# Fitting a minibinder to the loops of flavodoxin

How can a small helical protein grip a surface made largely of loops? This site on bacterial flavodoxin mixes backbone polar groups, small hydroxyl side chains, acids and aromatic rings. Covering a polar group costs it its water, so a binder must reconcile shape with hydrogen bonding.

Target sequence: MSKIGIYYGSTTGNTQEVAEEIAKKLNVDKSDLHDVAKANSDFSSYSTILFGSSTLGFGDLQDDWEDYIGKVKSADLSGKKVALFGCGDSSSYSDTFCDAVGKIYQTVKDKGCQLIGQVSTEGYTYDSSEALVNGQFVGLLIDNDNESDMTDERISNWVENLKKEI

Starting binder, with three helices and a short tail: DLVEMMAVHFLNHAPKVIARIRAQGKPKEYAKIIKVLQKNGKKAQAILDEFRASGGKMSPAQRAARIAELKKMNKKAPQ

Co-folded model of the target and the binder:
């Protein structure tokens, strides 16, 4: 049986709400939903790990993630499945849309884990994102400022596809 | 100019973040952040007014200080 841990960094609650909705749809207990501000980096009980971050300023990691990312760099992710998600603003920050998700991708891509949950760019409007790799987004990107009417469908579709990869 | 661009960006974006927080239905949990964003809105406006009153003529030291201040403010108004 696959066990899922969800680790999120959130400043204003936006990414936390996305993480909570993902947890609900994946039937993940609150004890496996971790705020990176308080989380350790012992991933040994999880076969699948979800990492989520808001993007700060002009493309930076969320504040708590800046401290936590070093723990992820030091962790053993061999044999794990990793999926990514985050929140951004594709209009006001069209050149750095959800870059934090891309920065987490760059940290985990060579650590022996399998990236899952890549997303088509279809339906998104943006100029540039570090989360765009080889023609796909490396995770779920949510824009509650400009495209909030699409959020439920984006989460639902992503979770349904993710279940096939877990 | 980066000072003007960042100040205008904050002034346009911070109200959207405040509205988003209020729509979440948990305003007590994020009341401190709303107050910080509102206070920083006044600061960003003051920086913009200072830049425009100078005719865009800030010293390199002034520009660096204002950019650093605006970057710090934007960390409290995530995308």
């Amino acid at each position: 049986m696959s066990k899922i841990g969800i680790y999120y960094g959130s400043t204003t609650g936006n990414t936390q709400e996305v993480a909570e909705e993902i947890a609900k749809k994946l039937n993940v207990d609150k004890s496996d939903l971790h705020d990176v501000a308080k989380a350790n980096s012992d991933f040994s009980s999880y076969s699948t790990i979800l990492f989520g971050s808001s993007t700060l300023g002009f493309g930076d990691l969320q504040d708590d993630w800046e401290d936590y990312i070093g723990k992820v760099k030091s962790a053993d992710l061999s044999g794990k499945k990793v999926a990514l998600f985050g929140c951004g603003d594709s209009s006001s920050y069209s050149d750095t849309f959800c870059d934090a998700v891309g920065k987490i991708y760059q940290t985990v891509k060579d650590k022996g884990c399998q990236l899952i949950g890549q997303v088509s760019t279809e339906g998104y409007t943006y100029d540039s994102s570090e989360a765009l790799v080889n023609g796909q987004f490396v995770g779920l990107l949510i824009d509650n400022d400009n495209e909030s009417d699409m959020t439920d469908e984006r989460i639902s579709n992503w979770v349904e596809n993710l279940k096939k990869e877990i | 100019d980066l000072v003007e661009m960042m100040a205008v960006h904050f002034l346009n974006h911070a109200p959207k973040v405040i509205a988003r927080i209020r729509a979440q239905g948990k305003p007590k949990e994020y009341a401190k952040i709303i107050k910080v964003l509102q206070k920083n809105g006044k600061k960003a406006q003051a920086i913009l007014d200072e830049f425009r009153a100078s005719g865009g003529k800030m010293s390199p030291a002034q520009r660096a200080a204002r950019i650093a201040e605006l970057k710090k403010m934007n960390k409290k108004a995530p995308q």

All structures here are predicted, and every verdict on binding comes from scoring their interfaces, not from measurement. Each trial makes a replacement in the running best and is compared with it.

## Trial 1: N74H

Problem: Asn74, in the binder's third helix, hydrogen-bonds to the target's Tyr93. What happens with histidine there?

Solution: The design ranks far higher and becomes the running best. His74 keeps the hydrogen bond and also rests against the target's Phe58 and Tyr93. A polar ring probably suits this spot because it offers both kinds of contact.

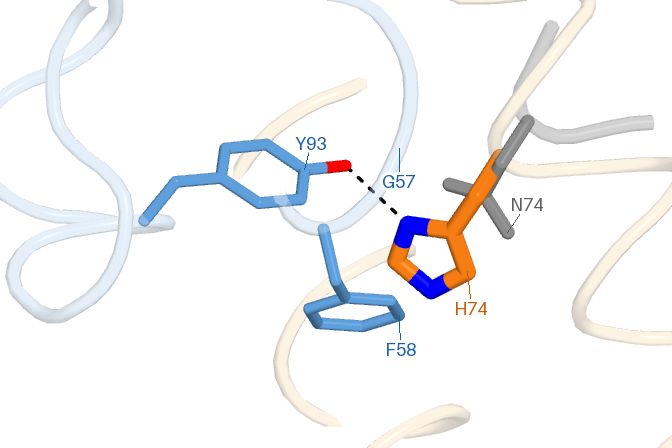
N74H near Gly57, Phe58 and Tyr93, with the old side chain gray, the new one orange and target residues blue. Throughout, dashed lines are the polar contacts of just the one model drawn; the text goes by what most predictions agree on, which may be fewer bonds.

## Trial 2: K16R

Problem: In the binder's first helix, Lys16 forms a salt bridge with the target's Asp89, hydrogen-bonds to Ser92 and Asn146, and touches Asp145. How does arginine compare?

Solution: It is inferior by the score. Arg16 retains Asp145 and Asn146 but loses Asp89 and Ser92. Lysine's compact charged tip seems to fit among these partners better.

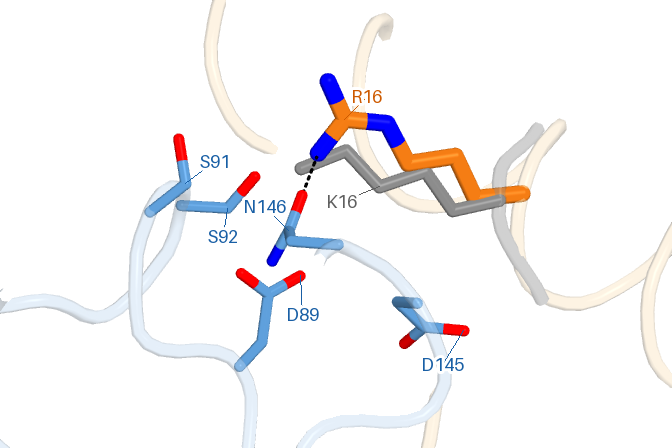
K16R beside the target's Asp89, Ser92, Asp145 and Asn146.

## Trial 3: M6I

Problem: Met6, early in the binder's first helix, lies against the target's Phe58. What does isoleucine do here?

Solution: The replacement is computed to be unfavorable. Ile6 still meets Phe58, but the binder's His13 loses the target's Asp89. Branching next to the backbone may shift how the helix sits.

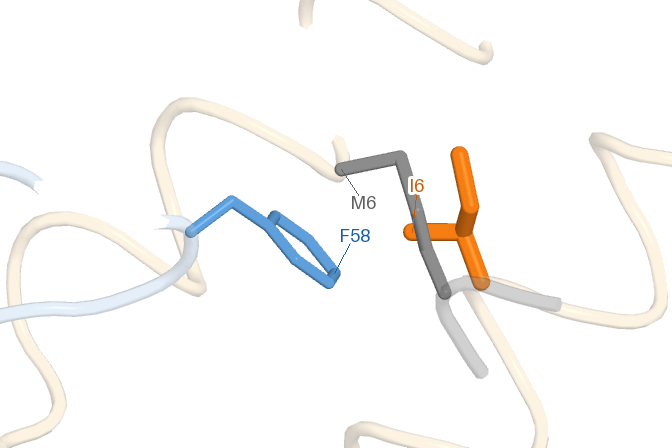
M6I beside the target's Phe58.

## Trial 4: H74F

Problem: The binder's His74 touches the target's Phe58 and Tyr93 and hydrogen-bonds to the latter. How does phenylalanine fare?

Solution: It ranks lower. Phe74 contacts both rings but cannot make the hydrogen bond. With the asparagine result, this suggests that ring contact and polarity both matter.

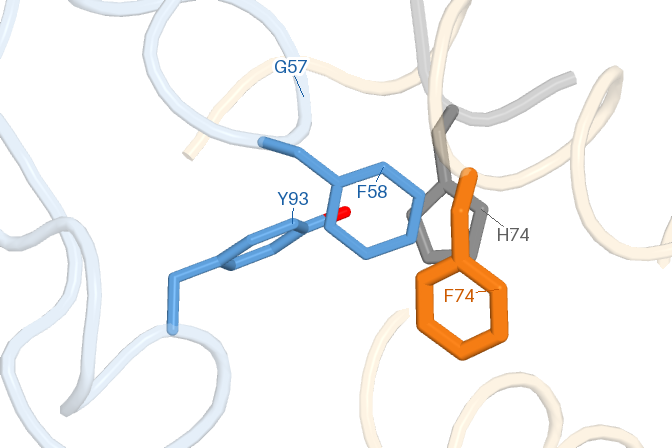
H74F near the target's Gly57, Phe58 and Tyr93.

## Trial 5: I33T

Problem: Ile33, in the binder's second helix, sits against the target's Thr11 and Thr12. What follows from substituting threonine?

Solution: The replacement is predicted to destabilize the complex. Thr33 touches Thr11 and hydrogen-bonds to its backbone but leaves Thr12. The new bond apparently fails to repay the lost nonpolar cover.

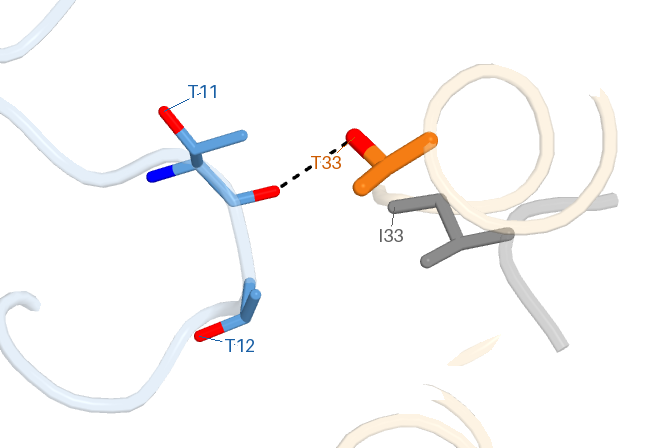
I33T beside the target's Thr11 and Thr12.

## Trial 6: Y30F

Problem: Tyr30, also in the binder's second helix, leans on the target's Thr12. What is the effect of removing its hydroxyl?

Solution: The design is inferior by the score. Phe30 touches Thr11, Thr12 and Gly13, while the binder's His13 parts from the target's Asp89. The local contacts alone do not explain the decline.

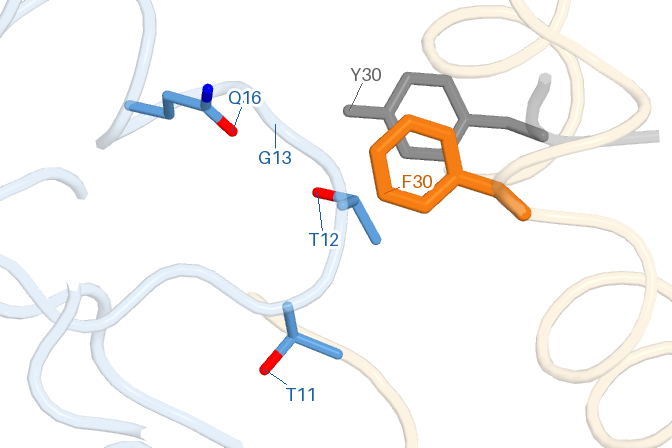
Y30F near the target's Thr11, Thr12, Gly13 and Gln16.

## Trial 7: R20K

Problem: Arg20, in the binder's first helix, hydrogen-bonds to the target's Thr12, touches Asn14 and Asn144, and forms a salt bridge with Asp145. How does lysine compare?

Solution: It ranks far lower. Lys20 keeps the salt bridge and bonds to the Asn144 backbone, but loses Thr12 and Asn14. Charge alone seems insufficient, since arginine's broad tip links both loops.

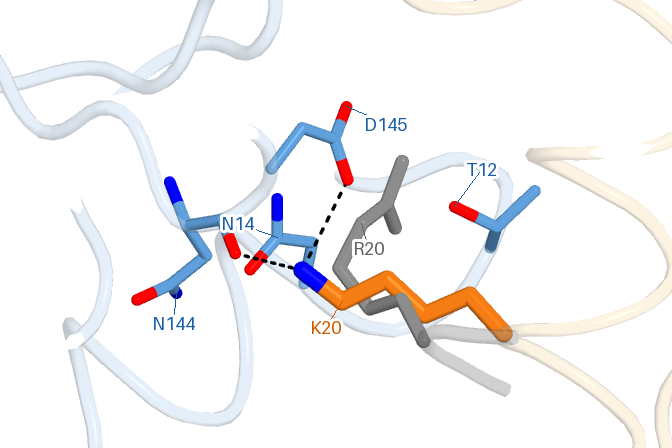
R20K among the target's Thr12, Asn14, Asn144 and Asp145.

## Trial 8: H9Y

Problem: His9, in the binder's first helix, hydrogen-bonds to the backbone of the target's Ser92. What does tyrosine make of this position?

Solution: The replacement is computed to be unfavorable. Tyr9 only grazes Ser92, probably because its larger ring cannot place the hydroxyl where the hydrogen bond was.

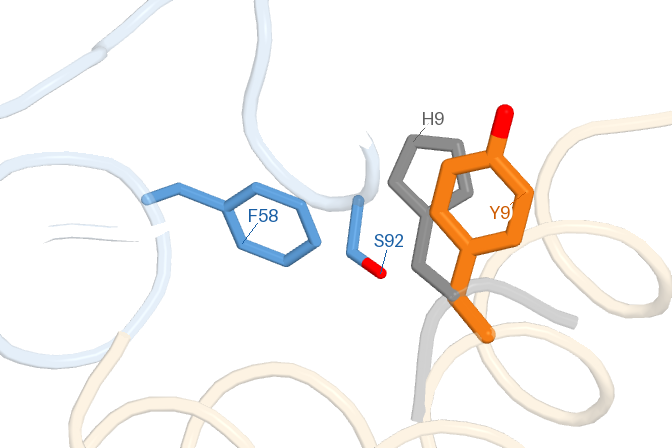
H9Y near the target's Phe58 and Ser92.

## Trial 9: Q79H

Problem: The binder's last residue, Gln79, nestles among the target's Thr55, Gly88, Asp89 and Tyr93. Its backbone bonds to Asn14 and Thr55, and its side chain to the backbone of Gly57 and Asp89. What happens with histidine?

Solution: The design ranks lower. His79 preserves everything except the hydrogen bond to Asp89. A rigid ring may be unable to bridge the loops as a flexible amide does.

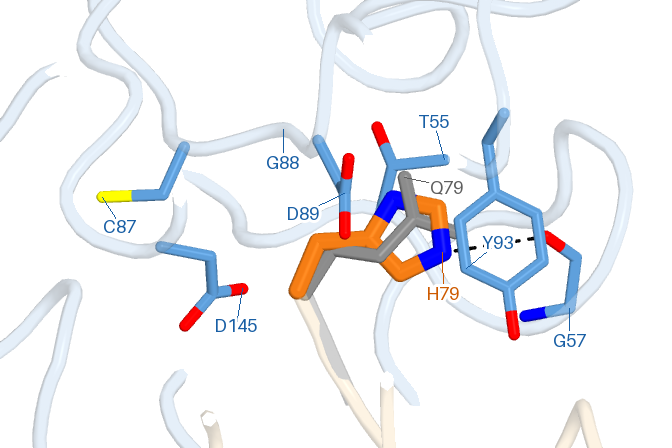
Q79H among the target's Thr55, Gly57, Gly88, Asp89 and Tyr93.

## Trial 10: H9R

Problem: The binder's His9 still bonds to the backbone of the target's Ser92. How does arginine fare in its place?

Solution: It is superior by the score, and this design becomes the running best. Arg9 keeps that bond and adds a salt bridge with the target's Asp95. Its length and charge likely let it gain a partner without giving one up.

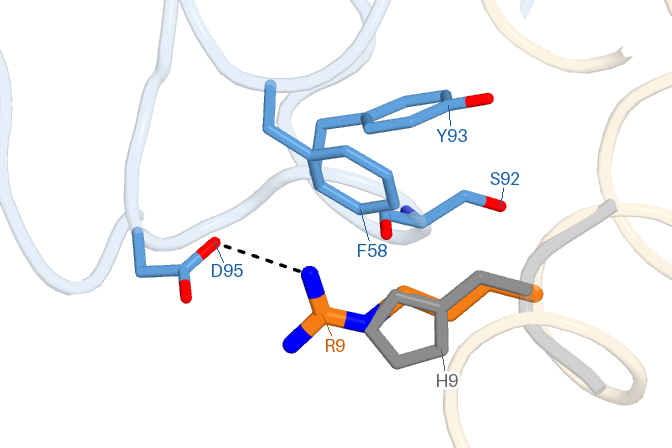
H9R near the target's Ser92, Tyr93 and Asp95.

## Trial 11: Q24K

Problem: Gln24, in the binder's first helix, hydrogen-bonds to the backbone of the target's Thr12 and touches Glu17. What does lysine do here?

Solution: The replacement is predicted to destabilize the complex. Lys24 forms a salt bridge with Glu17 but abandons Thr12. The backbone bond may be worth more than an ion pair competing with water.

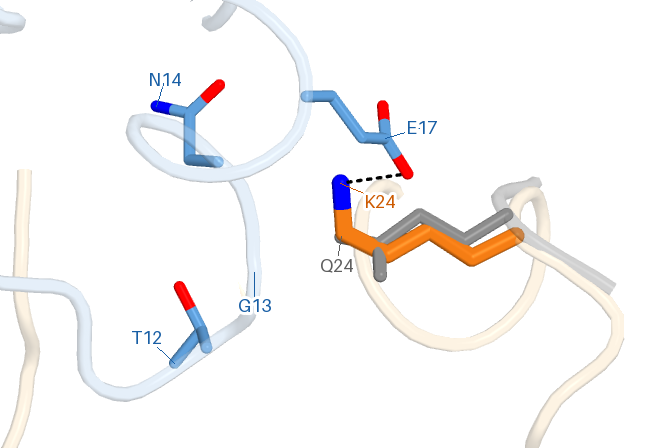
Q24K near the target's Thr12, Asn14 and Glu17.

## Trial 12: R63K

Problem: Arg63, in the binder's third helix, has no lasting contact with the target. What follows from substituting lysine?

Solution: The design ranks about the same, and the running best keeps arginine. Lys63 also stays clear of the target, which probably explains the indifference.

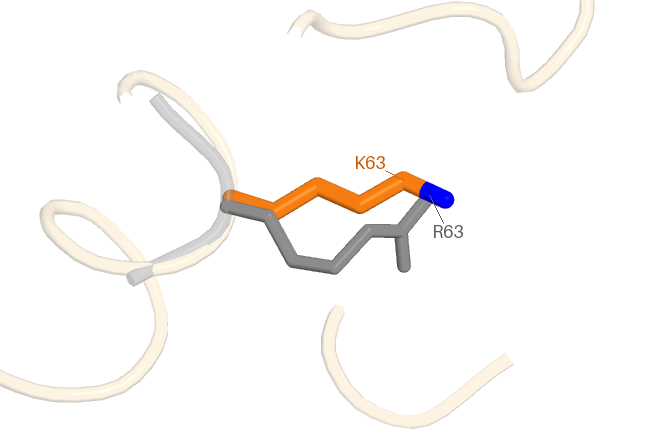
R63K, with no target residue near enough to draw.

## Trial 13: Q79R

Problem: The binder's Gln79 links the backbone of the target's Gly57 and Asp89. How does arginine compare?

Solution: It is inferior by the score. Arg79 bonds to the backbone of Thr55, Leu56 and Gly57 and reaches Cys87, yet, like histidine, lacks the Asp89 bond. That loss, or the cost of enclosing a charge, may outweigh the gains.

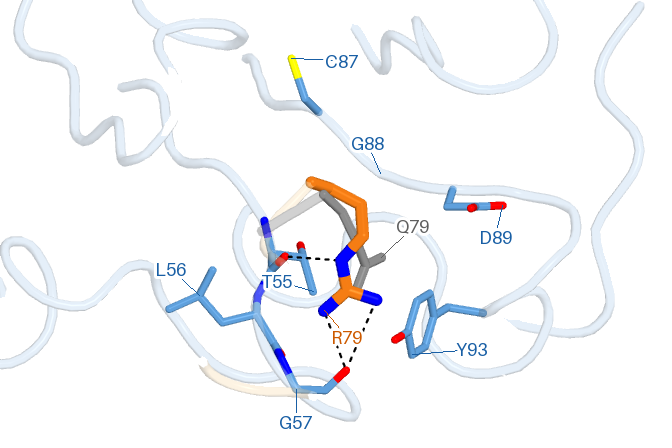
Q79R among the target's Thr55, Leu56, Gly57, Cys87 and Asp89.

## Trial 14: R20Y

Problem: The binder's Arg20 spans the target's Thr12, Asn14 and Asp145. What happens with tyrosine?

Solution: The replacement is computed to be strongly unfavorable. Tyr20 lies along Thr12, Gly13 and Asn14, bonding to Glu17 and the backbone of Gly13 and Asn14. These contacts apparently cannot replace the link between Thr12 and Asp145.

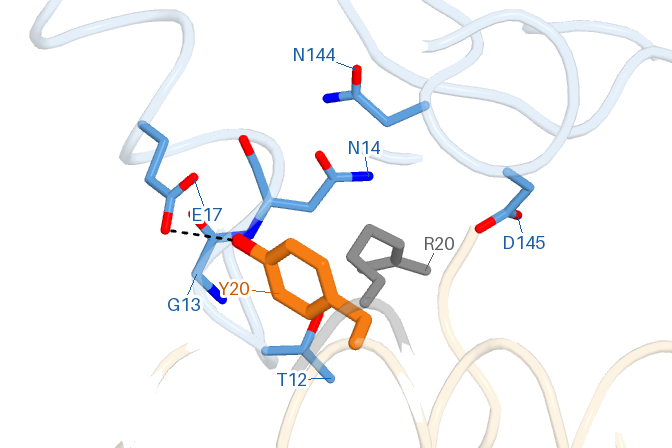
R20Y near the target's Thr12, Gly13, Asn14, Glu17 and Asp145.

## Trial 15: M6F

Problem: The binder's Met6 rests on the target's Phe58. How does phenylalanine fare?

Solution: The designs are about level by the score, so methionine stays. Phe6 also meets Phe58, with gains and losses elsewhere. Unlike isoleucine, both residues branch late or not at all, which may explain the tolerance.

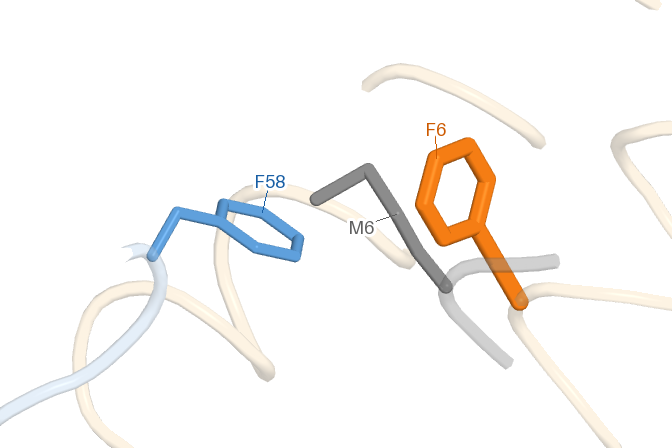
M6F beside the target's Phe58.

## Trial 16: Q79V

Problem: The binder's Gln79 hydrogen-bonds to the target's Asn14, Thr55, Gly57 and Asp89. What does valine do there?

Solution: It ranks lower. Val79 merely touches Cys87 and Gly88, and even the bonds from its backbone disappear. A short nonpolar side chain seems a poor match for this polar cleft.

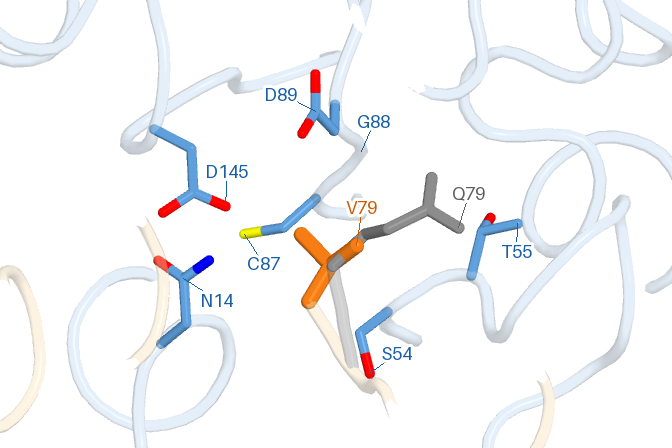
Q79V near the target's Asn14, Thr55, Cys87, Gly88 and Asp89.

## Trial 17: R20M

Problem: The binder's Arg20 bonds to the target's Thr12 and Asp145 while touching Asn14. How does methionine compare?

Solution: The replacement is predicted to destabilize the complex greatly. Met20 retains only Asn14. Like lysine and tyrosine, it fails to join Thr12 to Asp145, the likeliest shared cause.

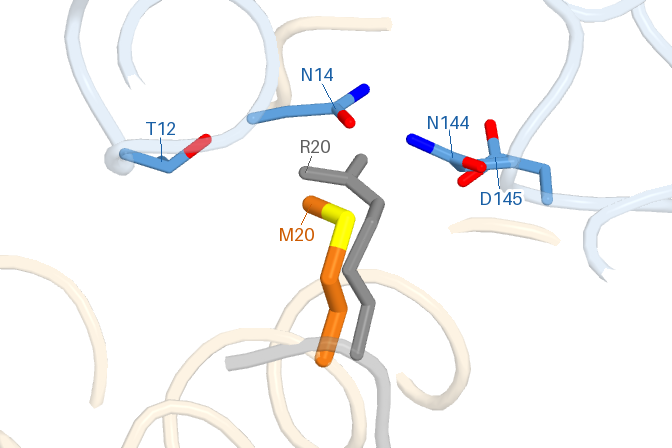
R20M among the target's Thr12, Asn14, Asn144 and Asp145.

## The resulting design

The overall best carries N74H+H9R. It ranks far higher than the start, and its interface is predicted with confidence.

Final sequence: DLVEMMAVRFLNHAPKVIARIRAQGKPKEYAKIIKVLQKNGKKAQAILDEFRASGGKMSPAQRAARIAELKKMHKKAPQ

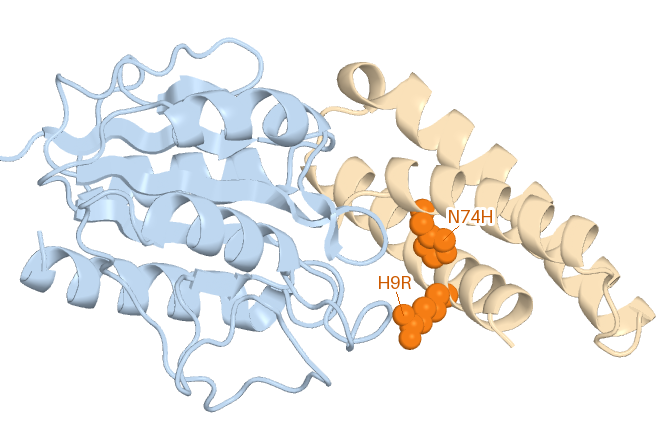
The final complex, with the target pale blue, the binder pale orange and side chains that differ from the start as orange spheres.

## What this target wants from a binder

The predictions favor polar side chains that reach several partners at once. On the binder's first helix, Arg20 is the most sensitive position tried, joining the target's Thr12 and Asp145. Lys16 engages Asp89 and Ser92, Arg9 links Ser92 to Asp95, and Gln24 holds the Thr12 backbone. The binder's His13 also bonds to Asp89, though it was never varied.

Further along the binder, the predictions favor a hydrogen-bonding ring, His74, against the target's Phe58 and Tyr93, and a neutral amide, Gln79, between its loops. Ile33 and Tyr30 cover the target's Thr12, while methionine or phenylalanine at binder position 6 covers Phe58.

They disfavor isoleucine at position 6, treating lysine and arginine as interchangeable at the interface, and giving up a bridging hydrogen bond for extra bulk or charge. Both retained replacements keep an existing hydrogen bond and add a contact beside it.